# Antibody variants against a bacterial DUF1902 domain-containing protein

The target was a bacterial DUF1902 domain-containing protein: METIINIHIEKLPEGVYLATSEDIQGLVAQGRTISETLEIARDVAKKLIEAGQKNDNKEVHVQDSFDYPLVVGM

The starting antibody Fv, numbered sequentially along each chain with the prefixes H: (heavy) and L: (light), was: VH: QVQLVQSGAEVKKPGSSVKVSCKASGYTDELYTDSWVRQAPGQGLEYLGIIIPVVDQILYNEKFKGRVTITADKSTSTAYMELSSLRSEDTAVYYCARHRIQILGKGKNTNVWGQGTMVTVSS VL: DVVMTQSPLSLPVTLGQPASISCRSSQSLVLGKRNKYLYWFQQRPGQSPRRLIYKASNRDSGVPDRFSGSGSGTDFTLKISRVEAEDVGVYYCMQDLHVHWTFGQGTKLEIK

Modelled complex:
């Protein structure tokens, strides 16, 4: 099953990117590009959501339609 | 309720290292973070870093880059913080704090602190 | 780093009277769905810190109703409606928006 979460990306003064999420407190991921950071964030989010399902967390609503900004690396 | 018990006070010489442990007891699940914060005598609170053991994520305060190592042992529910190349200005009480992670607003939002570990760095 | 500035730094209060502590951040602590990344901690003499308020206005379990938090953007306030003897200690605001927690300088509350 798929779940949609919102990710906030910031460029840190060190020139790396940090991902956090309002939907998962404690989600953090850091990478050298936006694409790398999002890849790590997706993996971390999956693991956290899976751990939460062991603890009887409620099903989350997934939107039927949405817009998705896609970052393309070269 | 979760309780955090830290290792005992330490006296260290400049240039050495210290490793502080923080063991959780009571009800726990995998959805938590462990943070490390210090407080120099008569001063405020300073963040060192955070670990999320279930996903092996660790972030450090850049001020301490290269000197702080945070680890965890999930089997014993114990977090560790090691500070190397100690200086007199590292004299402080070191705290661990555990925060339960919420997913999509679900789950308890709890925050628990250990009792603190005094580290004294002196010649 | 986000700088957190508290005022006052010293707060003598008569027992039973209200107290108010201000915290100002150098950047907005509101992101996305109006979440406010501002927290209040109490440190009683000789004890470790204890979280009182999370997300600007939510009391932790076991925190008396006389404690309340408010604010948005860069300006936040902790209020104690009627100060009791057990409220003596240092109060810190904190932000975690950039994962690098930063704390205010602390406000020492004393009974005069």
């Amino acid at each position: 099953m798929e779940t949609i979460i919102n990710i906030h990306i910031e460029k840190l003064p060190e020139g790396v990117y940090l991902a956090t999420s309002e939907d998962i407190q404690g989600l953090v991921a850091q990478g050298r590009t936006i694409s790398e950071t999002l890849e790590i964030a997706r993996d971390v989010a999956k693991k956290l959501i899976e751990a939460g399902q062991k603890n009887d967390n409620k099903e989350v609503h997934v939107q039927d339609s949405f817009d998705y900004p896609l970052v393309v690396g070269m | 309720q979760v309780q955090l018990v830290q290792s005992g006070a330490e006296v260290k010489k400049p240039g050495s290292s210290v490793k502080v442990s923080c063991k959780a007891s009571g009800y726990t699940d995998e959805l938590y973070t462990d943070s490390w914060v210090r407080q120099a005598p008569g001063q405020g609170l300073e963040y060192l870093g955070i670990i999320i053991p279930v996903v092996d994520q660790i972030l450090y305060n850049e001020k301490f880059k290269g000197r702080v190592t945070i680890t965890a042992d999930k089997s014993t529910s114990t977090a560790y913080m090691e500070l190397s190349s100690l200086r007199s200005e590292d004299t402080a009480v070191y705290y661990c704090a555990r925060h339960r992670i919420q997913i999509l607003g679900k789950g308890k939002n709890t925050n628990v602190w250990g009792q603190g570990t005094m580290v004294t760095v002196s010649s | 780093d986000v700088v957190m500035t508290q005022s006052p730094l010293s707060l003598p209060v008569t027992l039973g009277q209200p107290a108010s502590i201000s915290c100002r951040s150098s950047q907005s602590l509101v992101l996305g769905k109006r979440n406010k990344y501002l927290y209040w901690f109490q440190q009683r003499p000789g004890q470790s810190p204890r979280r009182l308020i999370y997300k600007a206005s939510n009391r932790d379990s076991g925190v008396p109703d006389r404690f309340s938090g408010s604010g948005s953007g860069t300006d936040f306030t902790l209020k104690i409606s009627r100060v009791e003897a057990e409220d003596v200690g240092v109060y810190y605001c904190m932000q975690d928006l950039h994962v690098h927690w930063t704390f205010g300088q602390g406000t020492k509350l004393e009974i005069k």

All structures and outcomes here were computed, and none was confirmed by experiment.

## L to G at H:31 and I to P at H:103

The first variant combined L to G at position H:31 with I to P at position H:103, and its predicted binding was weaker than that of the starting design, which remained the reference. H:L31 had rested on target helix residues L48, A51 and G52, and H:I103 on the target's I24 and I49. The variant could not be placed reliably. Lost hydrophobic bulk or an altered loop backbone could be responsible, at either position.

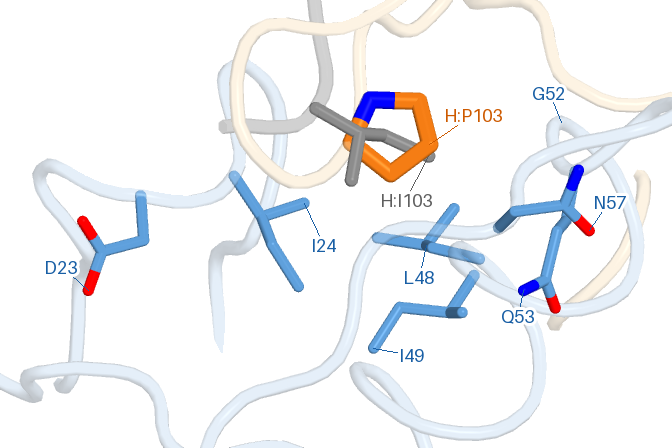
I to P at H:103 near target I24, L48 and I49, with the old side chain gray, the new one orange and target residues blue. The close-ups each come from a single predicted structure, whose polar contacts are dashed; the text counts only contacts that most of the models share.

## I to W at H:101

With I to W at position H:101, the predicted hold on the target was looser than the reference's. The isoleucine had only grazed target I24, Q25, G26 and L48. No dependable pose emerged for tryptophan, so it is only an inference that its ring was too large.

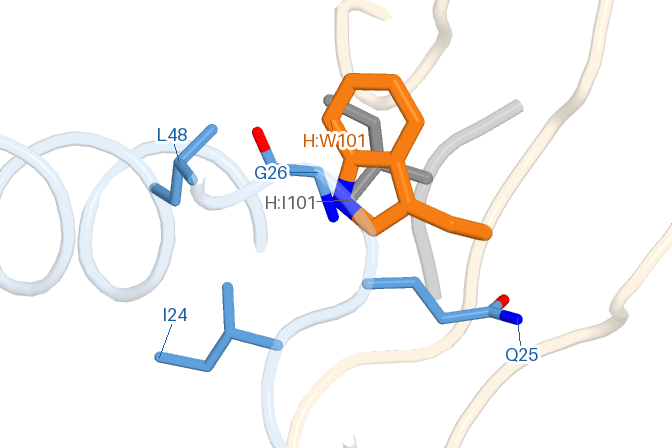
I to W at H:101, with target I24, Q25, G26 and L48.

## V to E at H:55 and Y to T at L:37

The modeled complex suggested that V to E at position H:55, with Y to T at position L:37, left binding about the same. H:V55 had lain against target V44 and K47, while the glutamate lay against V44 and L48, forming no salt bridge to the lysine. L:T37 lost the tyrosine's faint contact with target E22. Neither substitution was kept.

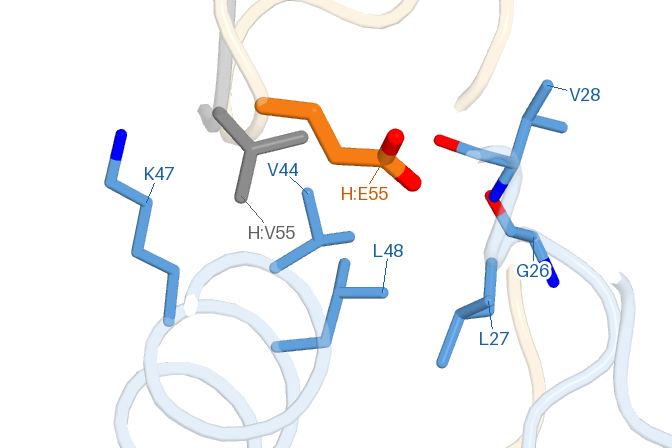
V to E at H:55, beside target V44, K47 and L48.

## I to T at H:101

For I to T at position H:101, predicted binding was weaker than the reference's. Threonine is branched like isoleucine but smaller and polar, and it gave no trustworthy pose. Taken with tryptophan, this suggested that the space by target I24 and L48 suited a medium-sized aliphatic group, however light the original contact.

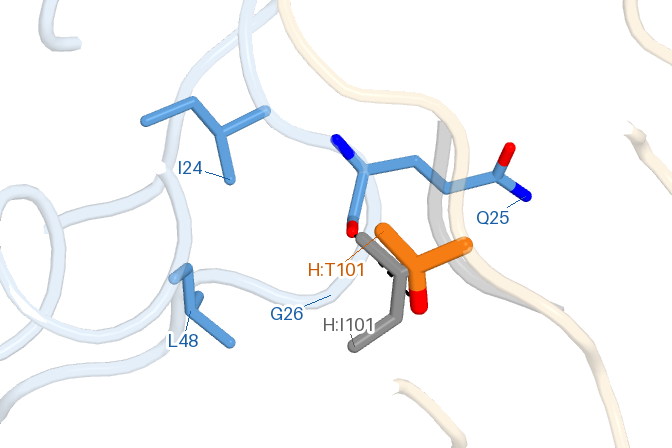
I to T at H:101, with target I24, Q25, G26 and L48.

## L to Y at L:31 and V to M at L:99

Judged against the reference, L to Y at position L:31 with V to M at position L:99 gave a predicted hold neither firmer nor looser. The tyrosine kept leucine's contact with target H8 and hydrogen-bonded to the backbone of I7. The methionine traded target L18 and V28 for L12 and P13, one nonpolar patch for another. The reference stayed.

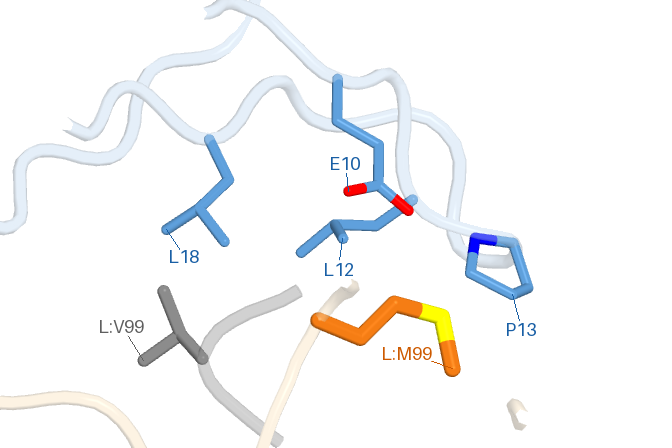
V to M at L:99 near target L12, P13 and L18, with the old binder laid onto the new pose.

## Y to N at H:27 and L to R at H:31

Modeling suggested that Y to N at position H:27 with L to R at position H:31 did not appreciably change binding. Neither residue at H:27 engaged the target steadily. H:R31 preserved the packing on target L48, A51 and G52, presumably through its aliphatic stem, and added a salt bridge to D56, while the bridge from H:E30 to target K54 disappeared. The pair was dropped.

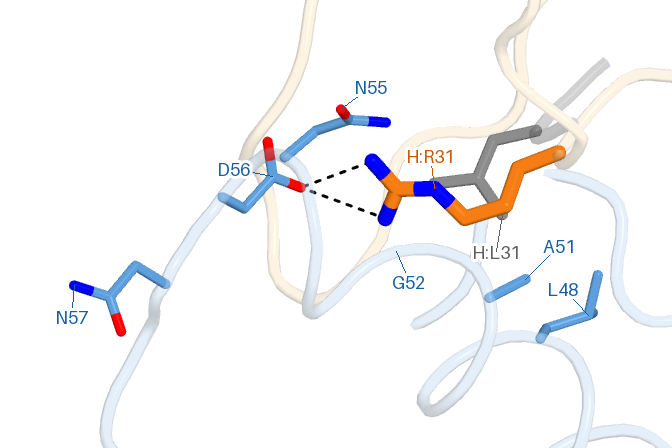
L to R at H:31, with target L48, A51, G52 and D56.

## V to L at H:54 and K to T at L:55

This variant carried V to L at position H:54 and K to T at position L:55, and its predicted binding was stronger than the reference's. H:V54 had brushed target L48, and leucine extended that light touch to K47 and A51. Both residues at L:55 merely skimmed target Q25. Such marginal contacts did not explain the gain or single out either substitution. Both entered the new reference.

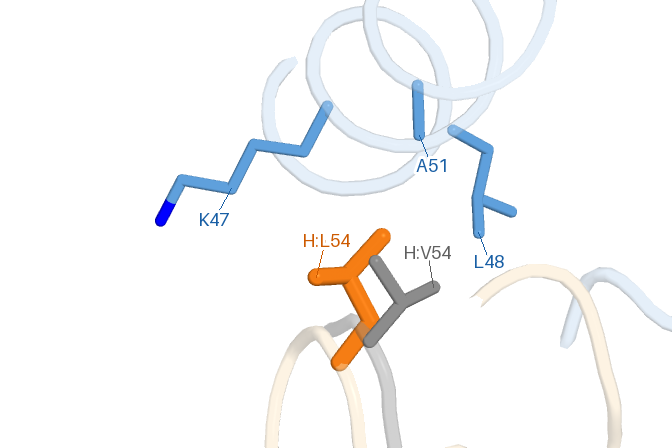
V to L at H:54, beside target K47, L48 and A51.

## I to H at H:101 and Q to L at H:102

With I to H at position H:101 and Q to L at position H:102, the computed hold was looser. In the new reference, H:I101 leaned on target L48. Histidine gave that up for Q25 and G26, hydrogen-bonding to the Q25 backbone. H:L102 lost the glutamine's main-chain bond to target Q25, and H:I103 came off I24. The new polar contact apparently could not repay these losses.

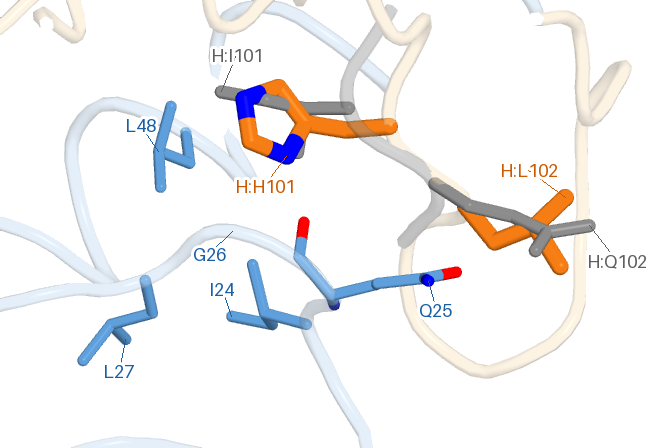
I to H at H:101 and Q to L at H:102, with target Q25, G26 and L48.

## Q to M at H:57 and V to Y at L:99

The model indicated that Q to M at position H:57 with V to Y at position L:99 left binding much as it was. H:M57 settled on target V28 and A29, whereas glutamine had met V44. L:Y99 kept the contact that valine now made with target L12 and added L18. The extra bulk brought no evident advantage, and neither was retained.

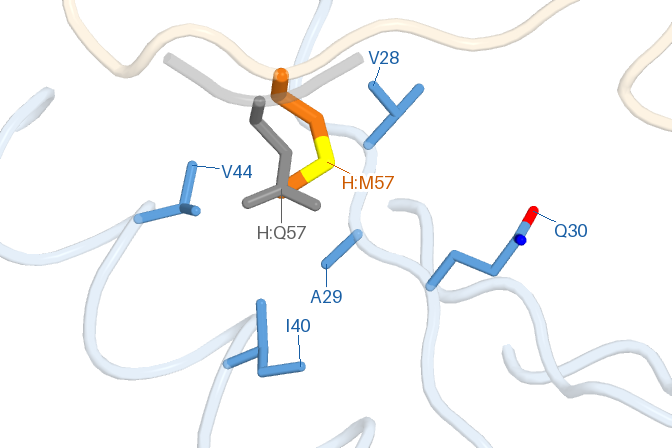
Q to M at H:57, with target V28, A29 and V44.

## I to P at H:52 and G to S at L:32

The variant with I to P at position H:52 and G to S at position L:32 was predicted to bind more weakly than the reference. Proline kept isoleucine's contact with target V28 but lost L27. H:P53 gained target G26 and L48, while H:V55 left K47 and H:Q57 left V44, suggesting a rearranged CDR-H2. That may have outweighed the new hydrogen bonding from L:S32 to target E22.

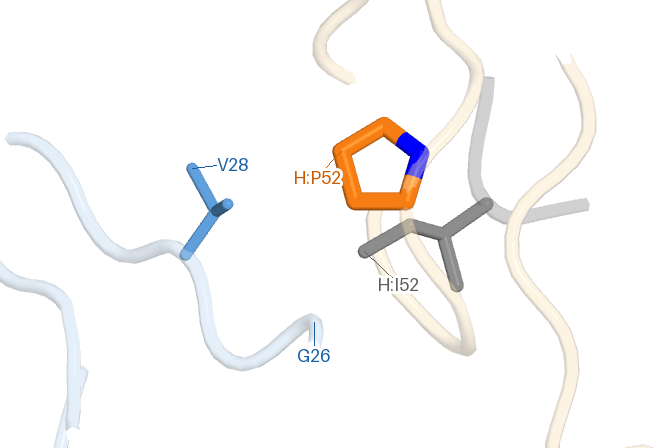
I to P at H:52 near target G26 and V28, with the old binder laid onto the new pose.

## L to W at L:31

After L to W at position L:31, the expected hold was about as firm as the reference's. Leucine had touched target H8, whereas tryptophan covered N6, I7, H8 and E22 and hydrogen-bonded to H8. A broader footprint here apparently counted for little, and leucine stayed.

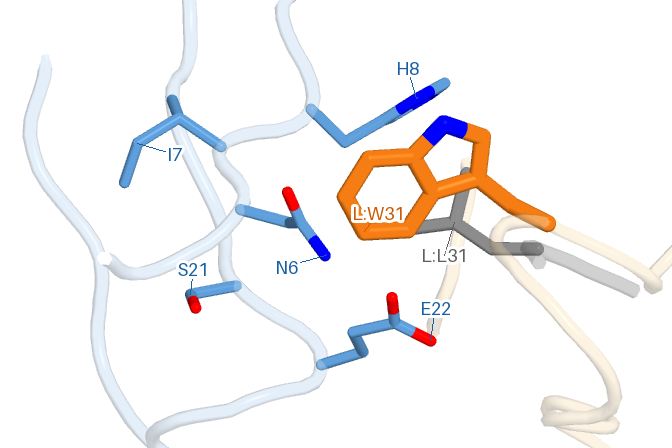
L to W at L:31, with target N6, I7, H8 and E22.

## L to F at H:104

The modeled complex suggested that L to F at position H:104 tightened binding. Phenylalanine preserved the packing and main-chain hydrogen bond with target D23 and also reached I5 and H61, although L:N35 stopped packing against target E22. The flat ring probably filled a surface that leucine had left uncovered. This single substitution joined the reference.

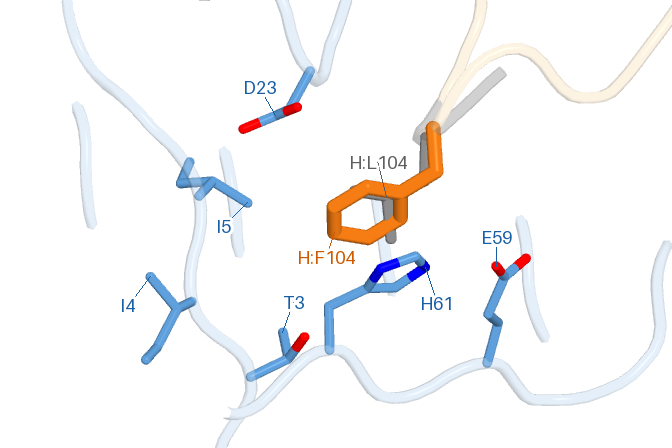
L to F at H:104, with target I5, D23 and H61.

## T to N at H:33 and V to L at L:99

For T to N at position H:33 with V to L at position L:99, predicted binding was weaker than the reference's. H:N33 replaced threonine's packing against target G26 with a hydrogen bond to its backbone. L:L99 kept target L12, added L18 and bonded to E10 through its own backbone. H:Q102 lost its packing against target Q25, so a poorer fit along that loop was a possible cause.

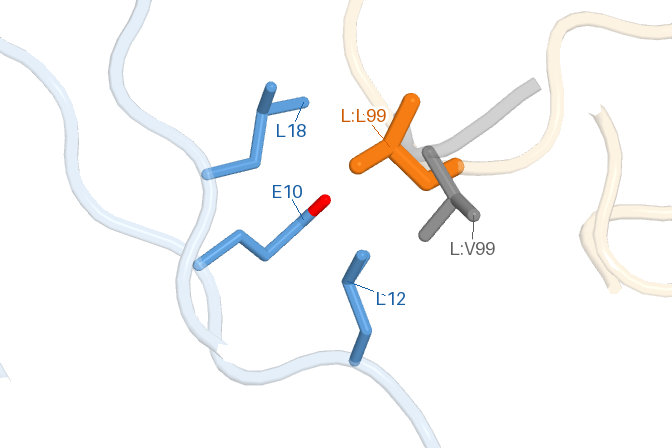
V to L at L:99, with target E10, L12 and L18.

## F to V at H:104 and K to N at H:106

Against the reference, F to V at position H:104 with K to N at position H:106 gave a looser predicted hold. Valine kept the main-chain bond to target D23 but met V60 instead of I5 and H61. At H:106, contact moved from target E59 to K58. The result fitted a preference for a ring at H:104, though removing a positive charge near E59 may also have mattered.

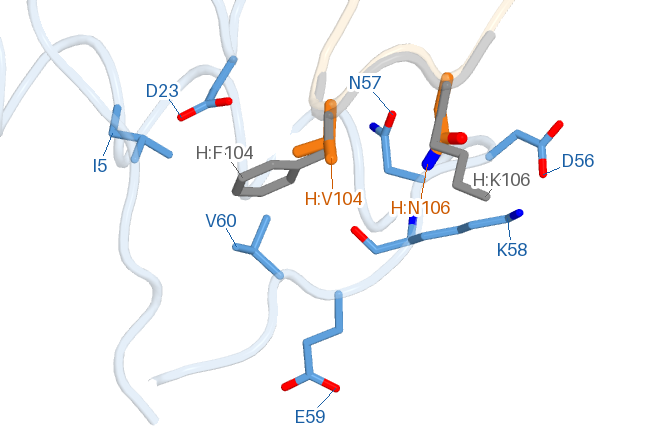
F to V at H:104 and K to N at H:106, with target I5, D23, K58, E59 and V60.

## L to Y at L:31 and Y to R at L:37

In the model, L to Y at position L:31 with Y to R at position L:37 left binding essentially unchanged. L:Y31 spread from target H8 to T20, S21 and E22, hydrogen-bonding to T20 and S21. L:R37 found no lasting partner, and H:T33 came away from target G26. Gains and losses may have canceled, and the reference stood.

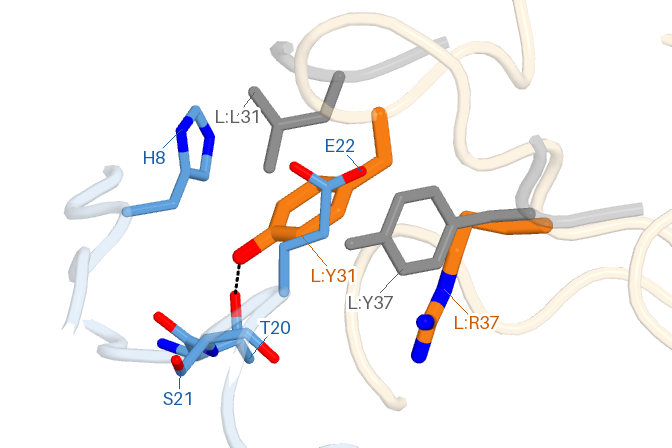
L to Y at L:31 and Y to R at L:37, with target H8, T20, S21 and E22.

## R to G at L:34 and K to T at L:36

This variant paired R to G at position L:34 with K to T at position L:36, and its predicted binding was stronger than the reference's. The arginine had only grazed target E22, and neither new residue made steady contact. Their neighbors did: L:L31 now rested on E22, and the backbones of L:G32 and L:K33 hydrogen-bonded to it. The pair may have let CDR-L1 settle around the carboxylate. Both were carried forward.

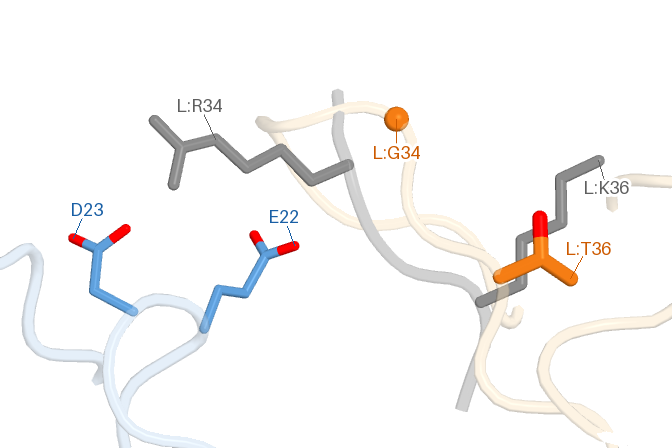
R to G at L:34 and K to T at L:36, with target E22 and D23.

## F to Y at H:104 and L to Y at L:31

With F to Y at position H:104 and L to Y at position L:31, the computed hold was on par with the reference's. H:Y104 kept phenylalanine's contacts, reached target E59 and hydrogen-bonded to T3 and the I4 backbone. L:Y31 left target E22 for H8 and the I7 backbone, and E22 also lost its contacts with L:G32 and L:Y37, perhaps offsetting the additions. Neither substitution was kept.

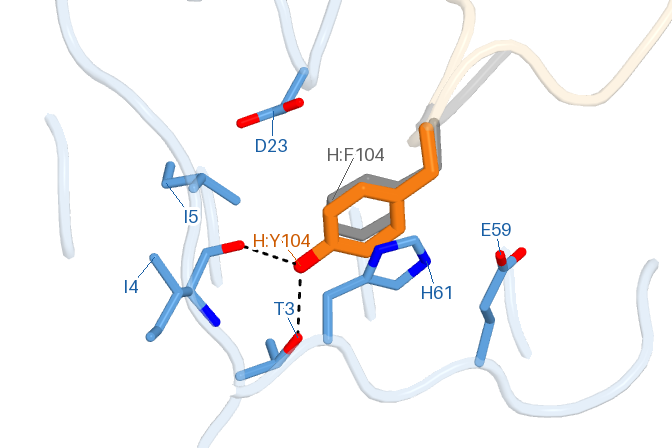
F to Y at H:104, with target T3, I4, I5, D23 and H61.

## The final design

The best design carried V to L at H:54, L to F at H:104, R to G at L:34, K to T at L:36 and K to T at L:55. Its predicted binding was far better than the start's, with moderate confidence in the modeled interface.

Its sequence was: VH: QVQLVQSGAEVKKPGSSVKVSCKASGYTDELYTDSWVRQAPGQGLEYLGIIIPLVDQILYNEKFKGRVTITADKSTSTAYMELSSLRSEDTAVYYCARHRIQIFGKGKNTNVWGQGTMVTVSS VL: DVVMTQSPLSLPVTLGQPASISCRSSQSLVLGKGNTYLYWFQQRPGQSPRRLIYTASNRDSGVPDRFSGSGSGTDFTLKISRVEAEDVGVYYCMQDLHVHWTFGQGTKLEIK

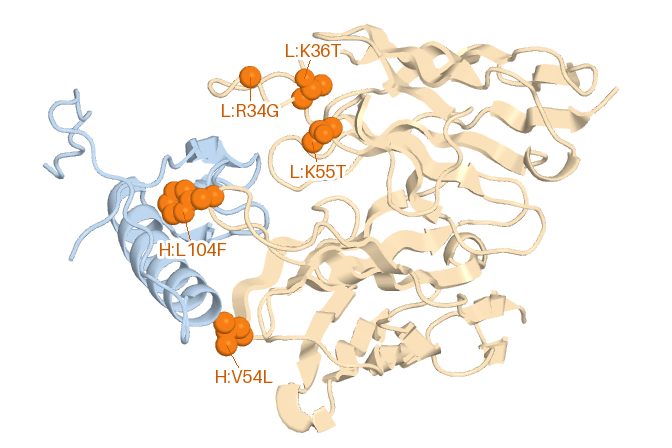
The whole final complex, with the target pale blue, the binder pale orange and side chains that differ from the start as orange spheres.

## What the predictions favored

The predictions favored nonpolar packing along the target helix from V44 to G52, supplied by H:L31, H:V55, H:I101 and H:I103, with H:I52 and H:T33 covering target G26 to V28. Long charged side chains were tolerated at H:31 and H:55 in paired substitutions that preserved helix contact. H:101 was stricter, preferring isoleucine to both a large ring and a small polar group.

CDR-H3 did best with main-chain bonds from H:Q102 to target Q25 and from H:F104 to D23, plus an aromatic ring at H:104 against target I5 and H61, the only gain traced to a single substitution. In the light chain, the favored arrangement gathered CDR-L1 around target E22, with glycine and threonine at L:34 and L:36 and a salt bridge from L:K33 to target D23.

The predictions argued against shrinking H:104, placing glycine at H:31, or placing proline at H:52 or H:103, although each was tested alongside another substitution. Variants with larger residues at L:31 or L:99 never came out ahead, and extra hydrogen bonds were no reliable guide to predicted binding, especially when existing packing was lost.